# Side-chain recognition between a nanobody and RecX

The target is the regulatory protein RecX from Enterobacteriaceae, or possibly one domain of it: MPAVPQKVMGPARIRQELNQKGISREATEKAMRECDIDWCALARDQATRKYGEPLPTVFSEKVKIQRFLLYRGYLMEDIQDIWRNFAD

The starting binder is a nanobody (VHH) of 118 residues: QVKLEESGGGLVQAGGSLRLSCAASGSIRSIDGIGWFRQAPGKEREFVADIPTGDDITYYADSVKGRFTIYRDNYKNTVYLQMNSLKPEDTAVYYCNALDERRDEDYWGQGTQVTVSS

Structure prediction before any mutation:
Amino acid sequence: MPAVPQKVMGPARIRQELNQKGISREATEKAMRECDIDWCALARDQATRKYGEPLPTVFSEKVKIQRFLLYRGYLMEDIQDIWRNFAD
Amino acid sequence: QVKLEESGGGLVQAGGSLRLSCAASGSIRSIDGIGWFRQAPGKEREFVADIPTGDDITYYADSVKGRFTIYRDNYKNTVYLQMNSLKPEDTAVYYCNALDERRDEDYWGQGTQVTVSS
């Protein structure tokens, strides 16, 4: 079966789901540290899949994109940086 | 269409508290979440807090974490922003915004003024 673009949850949603499954805060944070995930890069990928490249920079569109990513569990600290020109 | 009505703003001394309300009406079943933004004179509107529909996960700007709490009342279709330990820099017009993700549409209230005196 070919790969289907997936909705990739951000760290806040993952932490919430682990907590709901009874995983301790300590175990959750250990797992998150060990994942070594670039959340900003994932947030940008999710946004560009929906809104295209380059991402819109007009305020009204940025607000919608920020809200879209927040609801997937990304943090504002990562979201605010998706408009930066990253190599990584 | 969705209508949002903010209330609860006013004048308060630094260190004080206010609770803002955002009452939603209309076609609200398609709304994915409600958030608060604010705009101080001469500045761009900035994110404050957000709560998705059907979910208790909440999001905050760093400048308000630990002081502001967003929550909803499902029976009243209302989202609240409890603002504690207010500072003069919290002075702004506060707007609520509702997002319909599927339609790529959002709706703004008309705003409520919060003024924090030192």

The site is mostly helical. Its central stretch runs from target Val63 to Tyr71 and includes Lys64, Arg67, Phe68 and Leu70. Around it lie target Ala12, Arg13 and Gln16, the pair Lys50 and Tyr51, Phe59, and a loop at Gly73 to Leu75 that leads into Met76 and Glu77. The nanobody meets this surface with its three CDR loops and part of its framework. Both chains are numbered sequentially, without an antibody numbering scheme.

All structures and effects described here come from computation, and none from experiment.

## Asp50Met

Predicted binding is reduced by Asp50Met. In the starting design, this CDR2 aspartate forms a salt bridge with target Arg67, hydrogen-bonds to Tyr71 and lies against Leu70. Methionine offers a greasy chain with no charge, and the variant cannot be placed reliably on the target. Leaving Arg67 without its acidic partner is the likely cost.

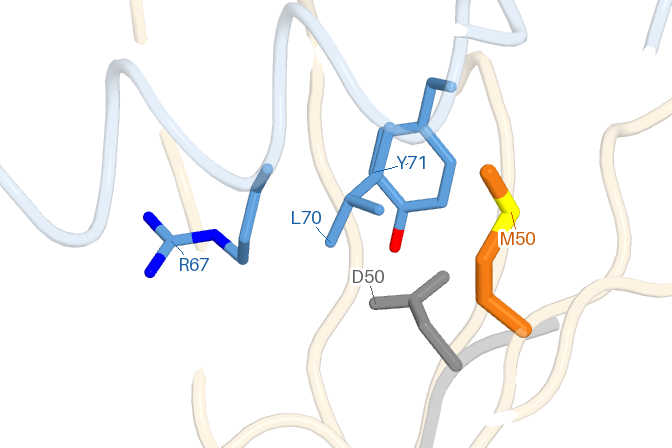
Asp50Met beside target Arg67, Leu70 and Tyr71, with the old side chain in gray, the new one in orange and target residues in blue. Each close-up shows one of several predicted models, with close polar atoms joined by dashes; some don't hold up in repeat predictions, and the text doesn't count them.

## Gly33Ile

Gly33Ile lowers predicted affinity. Binder Gly33, in CDR1, hydrogen-bonds to target Arg67 through its backbone, so the main chain comes close to the target here. A bulky, β-branched isoleucine may not fit at that distance, although the model gives no dependable complex in which to check.

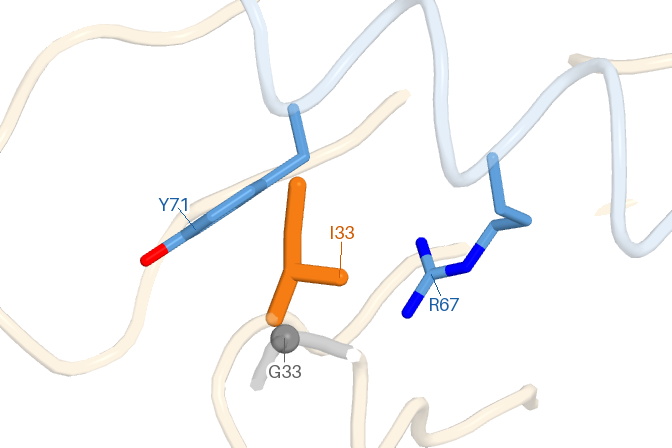
Gly33Ile with target Arg67 and Tyr71.

## Asp32Asn

With Asp32Asn, predicted binding is essentially unchanged. This CDR1 residue rests against target Tyr71 both as an acid and as an amide. The two side chains have nearly the same shape, which suggests that the contact has little need of the charge. The starting design remains the running best.

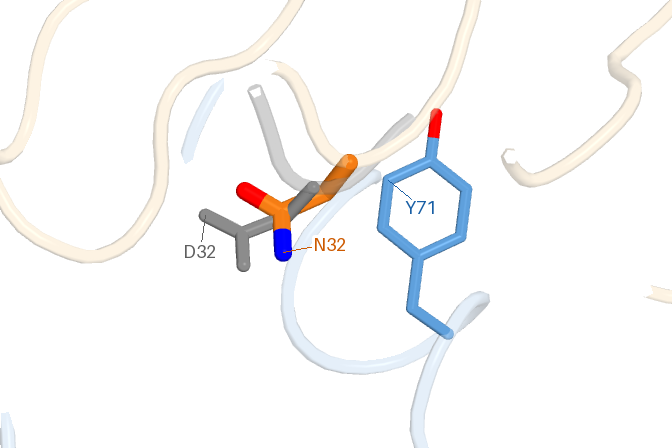
Asp32Asn next to target Tyr71.

## Asp50Met/Glu101Met

The predicted effect of Asp50Met/Glu101Met is negative. The pair removes the CDR2 salt bridge to target Arg67 along with those that Glu101, in CDR3, makes to target Lys50 and Arg72. No convincing binding mode emerges. Since Asp50Met is unfavorable by itself, the result says little about methionine at position 101.

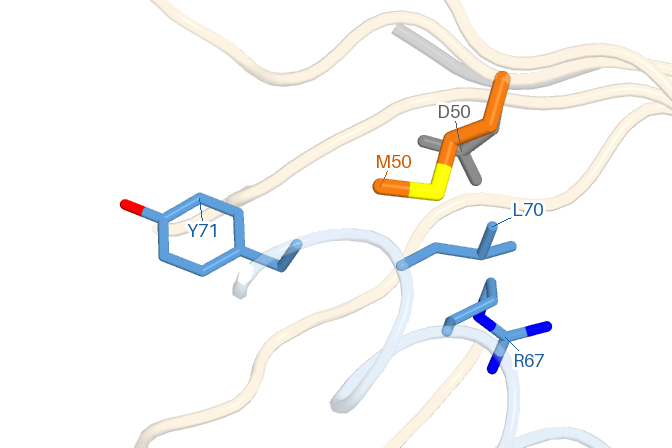
The Asp50Met edit of the pair, with target Arg67, Leu70 and Tyr71.

## Glu101Leu

Glu101Leu leaves predicted affinity about where it was. Leucine keeps the glutamate's packing against target Phe68 but loses the salt bridges to Lys50 and Arg72 and a backbone hydrogen bond to Lys50. Elsewhere, binder Trp108 gains contact with target Phe59, while binder Asp62 nears the like-charged target Glu77. The lost salt bridges appear dispensable, perhaps because water competes well for these charges. The edit is not kept.

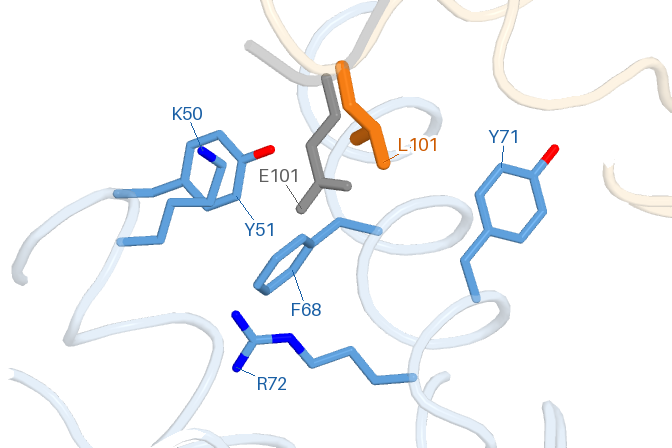
Glu101Leu among target Lys50, Tyr51, Phe68, Tyr71 and Arg72.

## Tyr59Lys

Tyr59Lys is predicted to diminish binding. The CDR2 tyrosine lies on target Leu70 and donates a hydrogen bond to its backbone. With lysine, the nanobody's placement becomes uncertain. A flexible, charged chain is probably a poor substitute for a flat ring on this nonpolar patch, especially with the positive target Arg13 nearby.

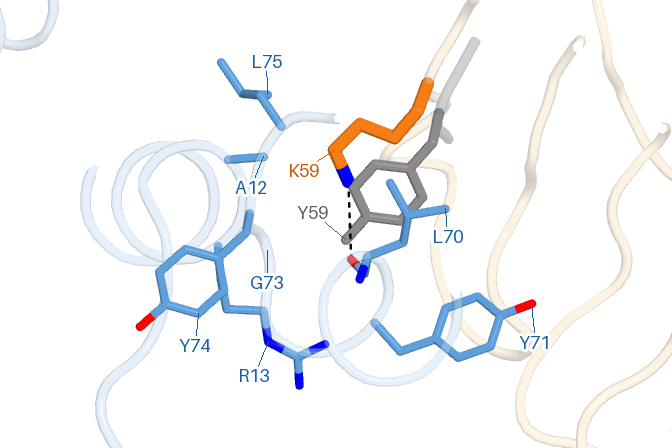
Tyr59Lys with target Ala12, Arg13, Leu70, Tyr71 and the Gly73 to Leu75 loop.

## Asn97Glu

Predicted affinity is lower with Asn97Glu. Binder Asn97, in CDR3, hydrogen-bonds to target Arg67 through both side chain and backbone. An acid might seem a natural partner for arginine, yet the variant yields no trustworthy complex. Glutamate may be too long for this arrangement, or may crowd its charge against binder Asp50, which already pairs with Arg67.

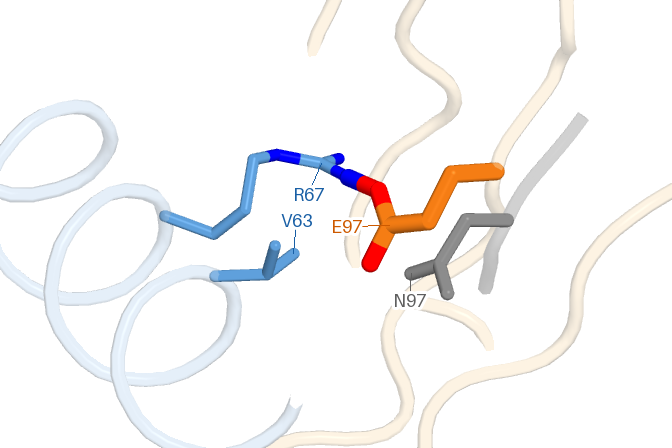
Asn97Glu near target Val63 and Arg67.

## Asp104Asn

Asp104Asn has a neutral predicted effect. In the starting design, this CDR3 aspartate sits near target Glu61, a like charge, and its backbone hydrogen-bonds to target Lys64. Asparagine removes the charge, keeps the backbone bond and touches target Tyr51. The apparent repulsion may have cost little to begin with, and the running best stays the same.

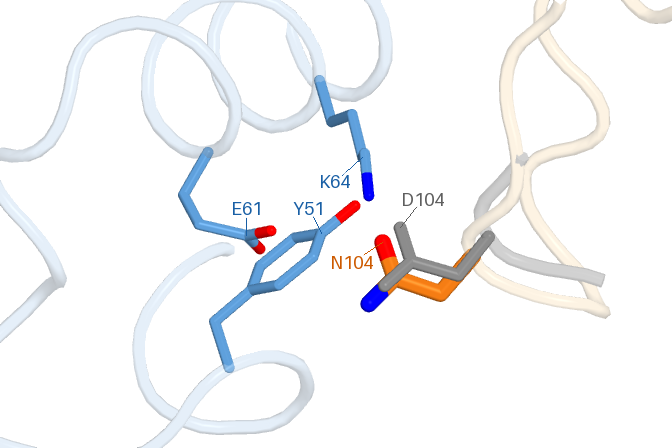
Asp104Asn with target Tyr51, Glu61 and Lys64.

## Asp104Gln

Predicted binding is also little changed by Asp104Gln. The longer amide packs against target Tyr51 and hydrogen-bonds to it, while the backbone bond to target Lys64 persists. However, binder Glu101 loses its backbone bond to target Lys50 and its salt bridge to Arg72, and binder Asp62 approaches target Glu77. Gains and losses may cancel, and the edit is not carried forward.

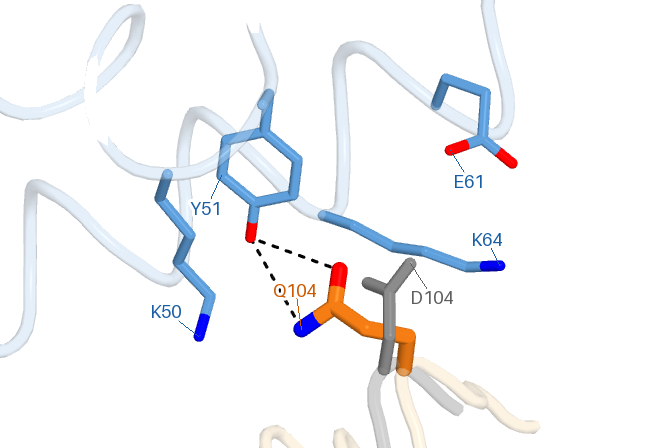
Asp104Gln with target Lys50, Tyr51, Glu61 and Lys64.

## Tyr59Phe

Tyr59Phe improves predicted binding. Removing the hydroxyl from this CDR2 residue sacrifices the hydrogen bond to the backbone of target Leu70, but the ring still lies on that leucine. Binder Trp108 also gains contact with the target's own Phe59. The ring seems to be what matters, and the hydroxyl's bond may not repay the cost of shedding water. This variant becomes the running best.

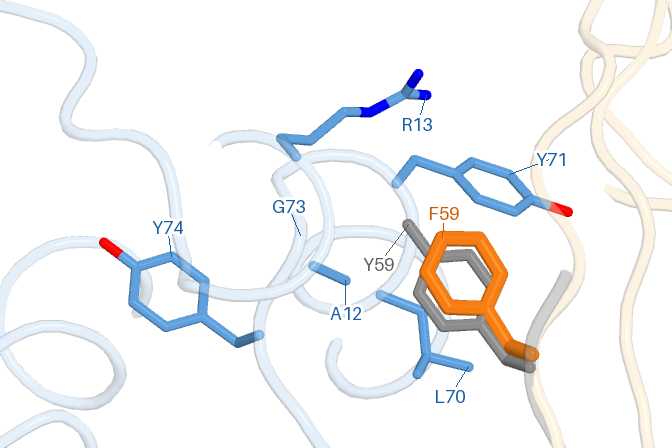
Tyr59Phe with target Ala12, Arg13, Leu70, Tyr71, Gly73 and Tyr74.

## Gly33Ala/Leu99Tyr

Gly33Ala/Leu99Tyr is predicted to boost binding further. Alanine preserves the CDR1 backbone bond to target Arg67. In CDR3, Leu99 touches target Lys64, Arg67 and Tyr71, whereas tyrosine trades Lys64 for Phe68, placing a ring among aromatic and arginine side chains that suit it.

The neighbors adjust as well. Binder Phe59 reaches target Ala12 and Gly73, and binder Glu101 meets target Tyr71. Binder Asp50 keeps its salt bridge but loses its packing on Arg67 and its contacts with Tyr71. This comparison cannot divide the credit between the edits, and both enter the running best.

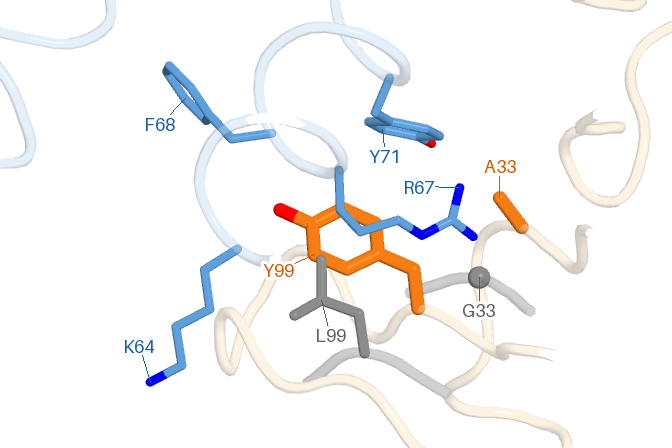
Leu99Tyr and Gly33Ala with target Lys64, Arg67, Phe68 and Tyr71.

## Glu105Asp

Predicted affinity is higher with Glu105Asp. Neither acid at this CDR3 position makes a lasting contact with the target, and the only gain is between binder Trp108 and target Phe59. The shorter side chain may influence how the loop sits, but the contacts do not establish a cause. The edit joins the running best.

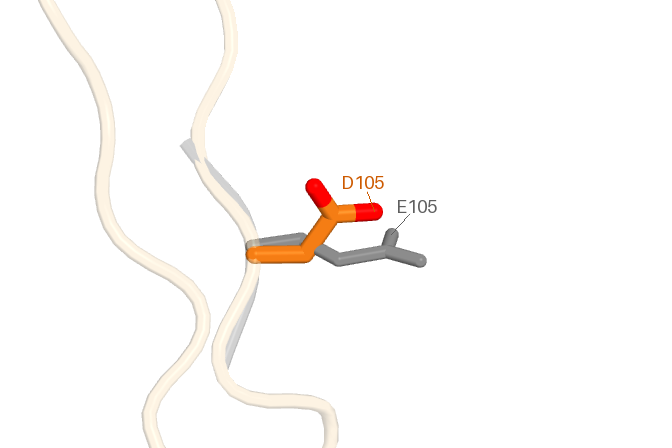
Glu105Asp, with no target residue close enough to be drawn.

## Ala98Trp

Ala98Trp sharply reduces predicted binding. This CDR3 position only grazes target Arg67, and the much larger tryptophan does no more. Meanwhile, binder Asp55 loses its hydrogen bond to target Gln16, and binder Trp108 parts from target Phe59. The added bulk probably disturbs the nanobody's own packing and, through it, the fit at the edges of the site.

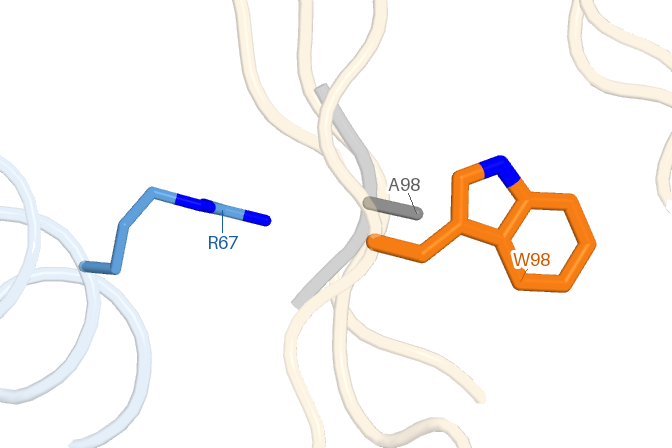
Ala98Trp near target Arg67.

## Tyr99Pro/Asp104Arg

The predicted effect of Tyr99Pro/Asp104Arg is strongly negative. In the running best, binder Tyr99 lies against target Arg67 and Tyr71, and binder Asp104 now hydrogen-bonds to target Tyr51. Proline retains only the Arg67 contact. Arginine exchanges the Tyr51 bond for a salt bridge to target Glu61 and a backbone bond to Lys64.

The nanobody shifts on the target. Despite some new contacts, binder Asp32 leaves target Tyr71, and binder Asp55 loses both Arg13 and Gln16. Either edit could be responsible, but the new salt bridge does not make up the loss.

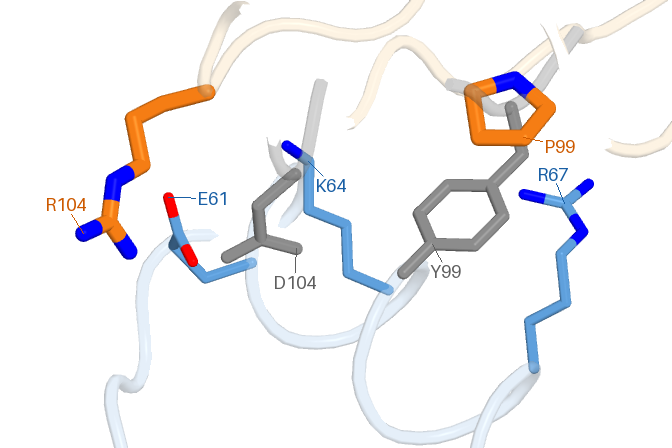
Asp104Arg and Tyr99Pro with target Glu61, Lys64 and Arg67, the old binder laid onto the new pose.

## Ala33Gly

Predicted affinity is much lower after the reversion Ala33Gly. The backbone bond to target Arg67 survives, and binder Asp50 even regains its contacts with target Tyr71. Yet binder Phe59 withdraws from target Gly73 and Leu75, and a salt bridge between binder Lys65 and target Glu77 disappears.

This variant isolates the value of alanine in the current background. Its methyl group may steady CDR1 or set the nanobody's seating, while being small enough to fit where isoleucine apparently does not.

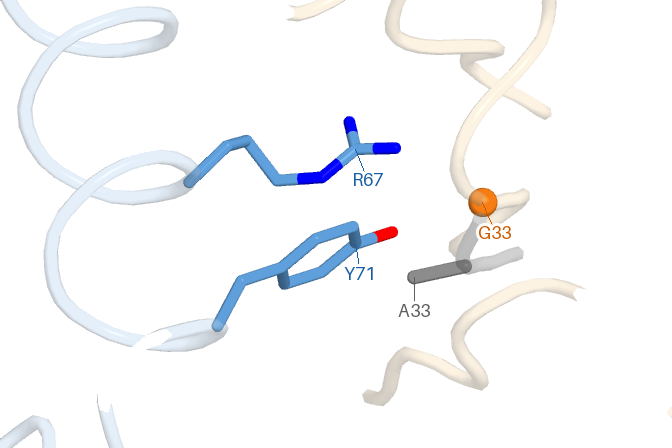
Ala33Gly with target Arg67 and Tyr71.

## Phe59Tyr

Restoring the hydroxyl with Phe59Tyr is predicted to diminish binding greatly. The binder's ring still touches target Ala12, Leu70, Gly73 and Leu75, and the hydrogen bond to the Leu70 backbone returns. The only contact lost is the salt bridge from binder Lys65 to target Glu77. These changes hardly explain so large an effect, but phenylalanine is now favored over tyrosine in two backgrounds.

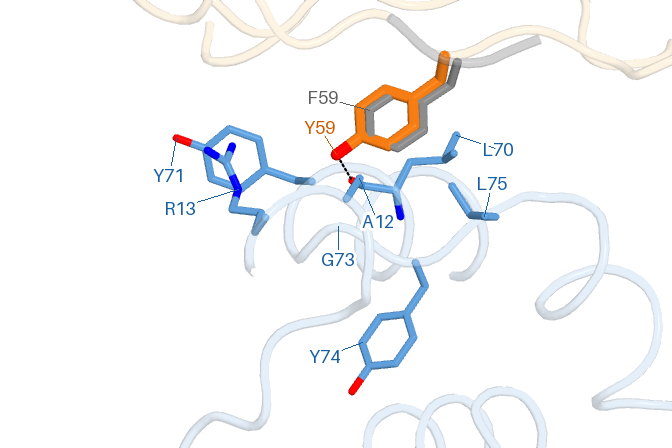
Phe59Tyr with target Ala12, Arg13, Leu70, Tyr71 and the Gly73 to Leu75 loop.

## Tyr99Asn/Asp104Glu

With Tyr99Asn/Asp104Glu, predicted binding falls steeply. Asparagine removes the ring that covers target Arg67 and Tyr71, and glutamate lengthens the acid that bonds to target Tyr51. The model finds no credible arrangement for the complex. Loss of the ring is a plausible cause, but the two edits cannot be separated.

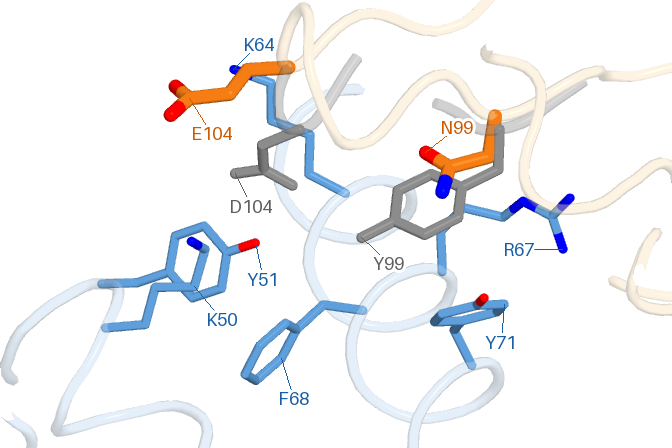
Tyr99Asn and Asp104Glu laid onto the earlier design's pose, with target Lys50, Tyr51, Lys64, Arg67, Phe68 and Tyr71.

## Asp104Thr

Asp104Thr has a large negative effect on predicted binding. Threonine loses the hydrogen bond to target Tyr51 and merely brushes target Lys64. Asparagine and glutamine, tolerated in the starting background, both reach Tyr51, so the short, β-branched threonine may lack the reach or may distort CDR3. Because the backgrounds differ, that explanation is tentative.

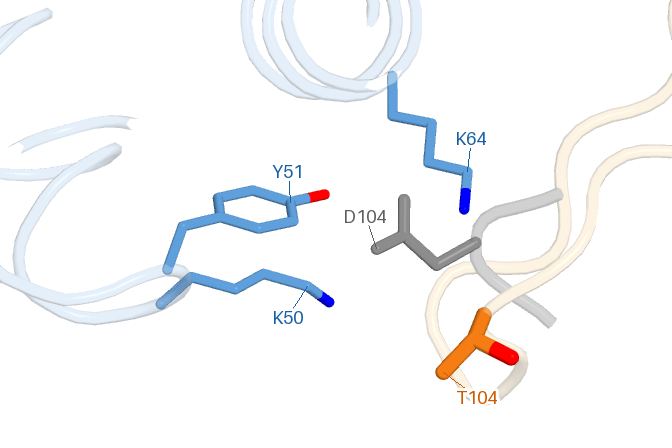
Asp104Thr with target Lys50, Tyr51 and Lys64.

## The final design

The best design overall carries Gly33Ala/Tyr59Phe/Leu99Tyr/Glu105Asp. Its predicted binding is greatly improved over the start, though the modelled interface is only moderately certain.

Its sequence is: QVKLEESGGGLVQAGGSLRLSCAASGSIRSIDAIGWFRQAPGKEREFVADIPTGDDITFYADSVKGRFTIYRDNYKNTVYLQMNSLKPEDTAVYYCNAYDERRDDDYWGQGTQVTVSS

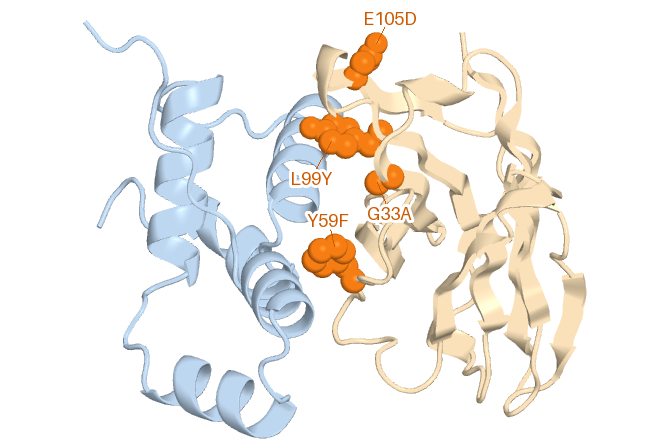
The whole final complex, with the target in pale blue, the binder in pale orange and the side chains that differ from the start as orange spheres.

## What RecX asks of a binder

The predictions favor a close fit around target Arg67 and Tyr71. Arg67 takes a salt bridge from binder Asp50, a hydrogen bond from Asn97 and a backbone bond from position 33, where alanine is preferred. Binder Tyr99 covers both target residues, although its benefit is never isolated. Binder Asp32, Pro52 and Glu101 also touch Tyr71.

On the patch formed by target Ala12, Leu70, Gly73 and Leu75, the predictions favor phenylalanine at binder position 59. In CDR3, they favor keeping Asp104 within reach of target Tyr51, a small residue at 98 and, for unclear reasons, aspartate at 105. Further support comes from binder positions that are never edited. Phe37, Arg45, Phe47 and Trp108 cover target Phe59, Val63, Leu70 and Met76, while Asp55 and Lys65 pair with target Arg13 and Glu77.

The choices to avoid are methionine at 50, glutamate at 97, tryptophan at 98, lysine or tyrosine at 59 and, in the final background, threonine at 104. Position 33 suits neither isoleucine nor, once the other edits are present, glycine. Charge at 32, 101 and 104 appears optional in the starting background. Across these variants, an extra hydrogen bond or salt bridge is a poor guide to predicted affinity, and side-chain size and fit often appear to matter more.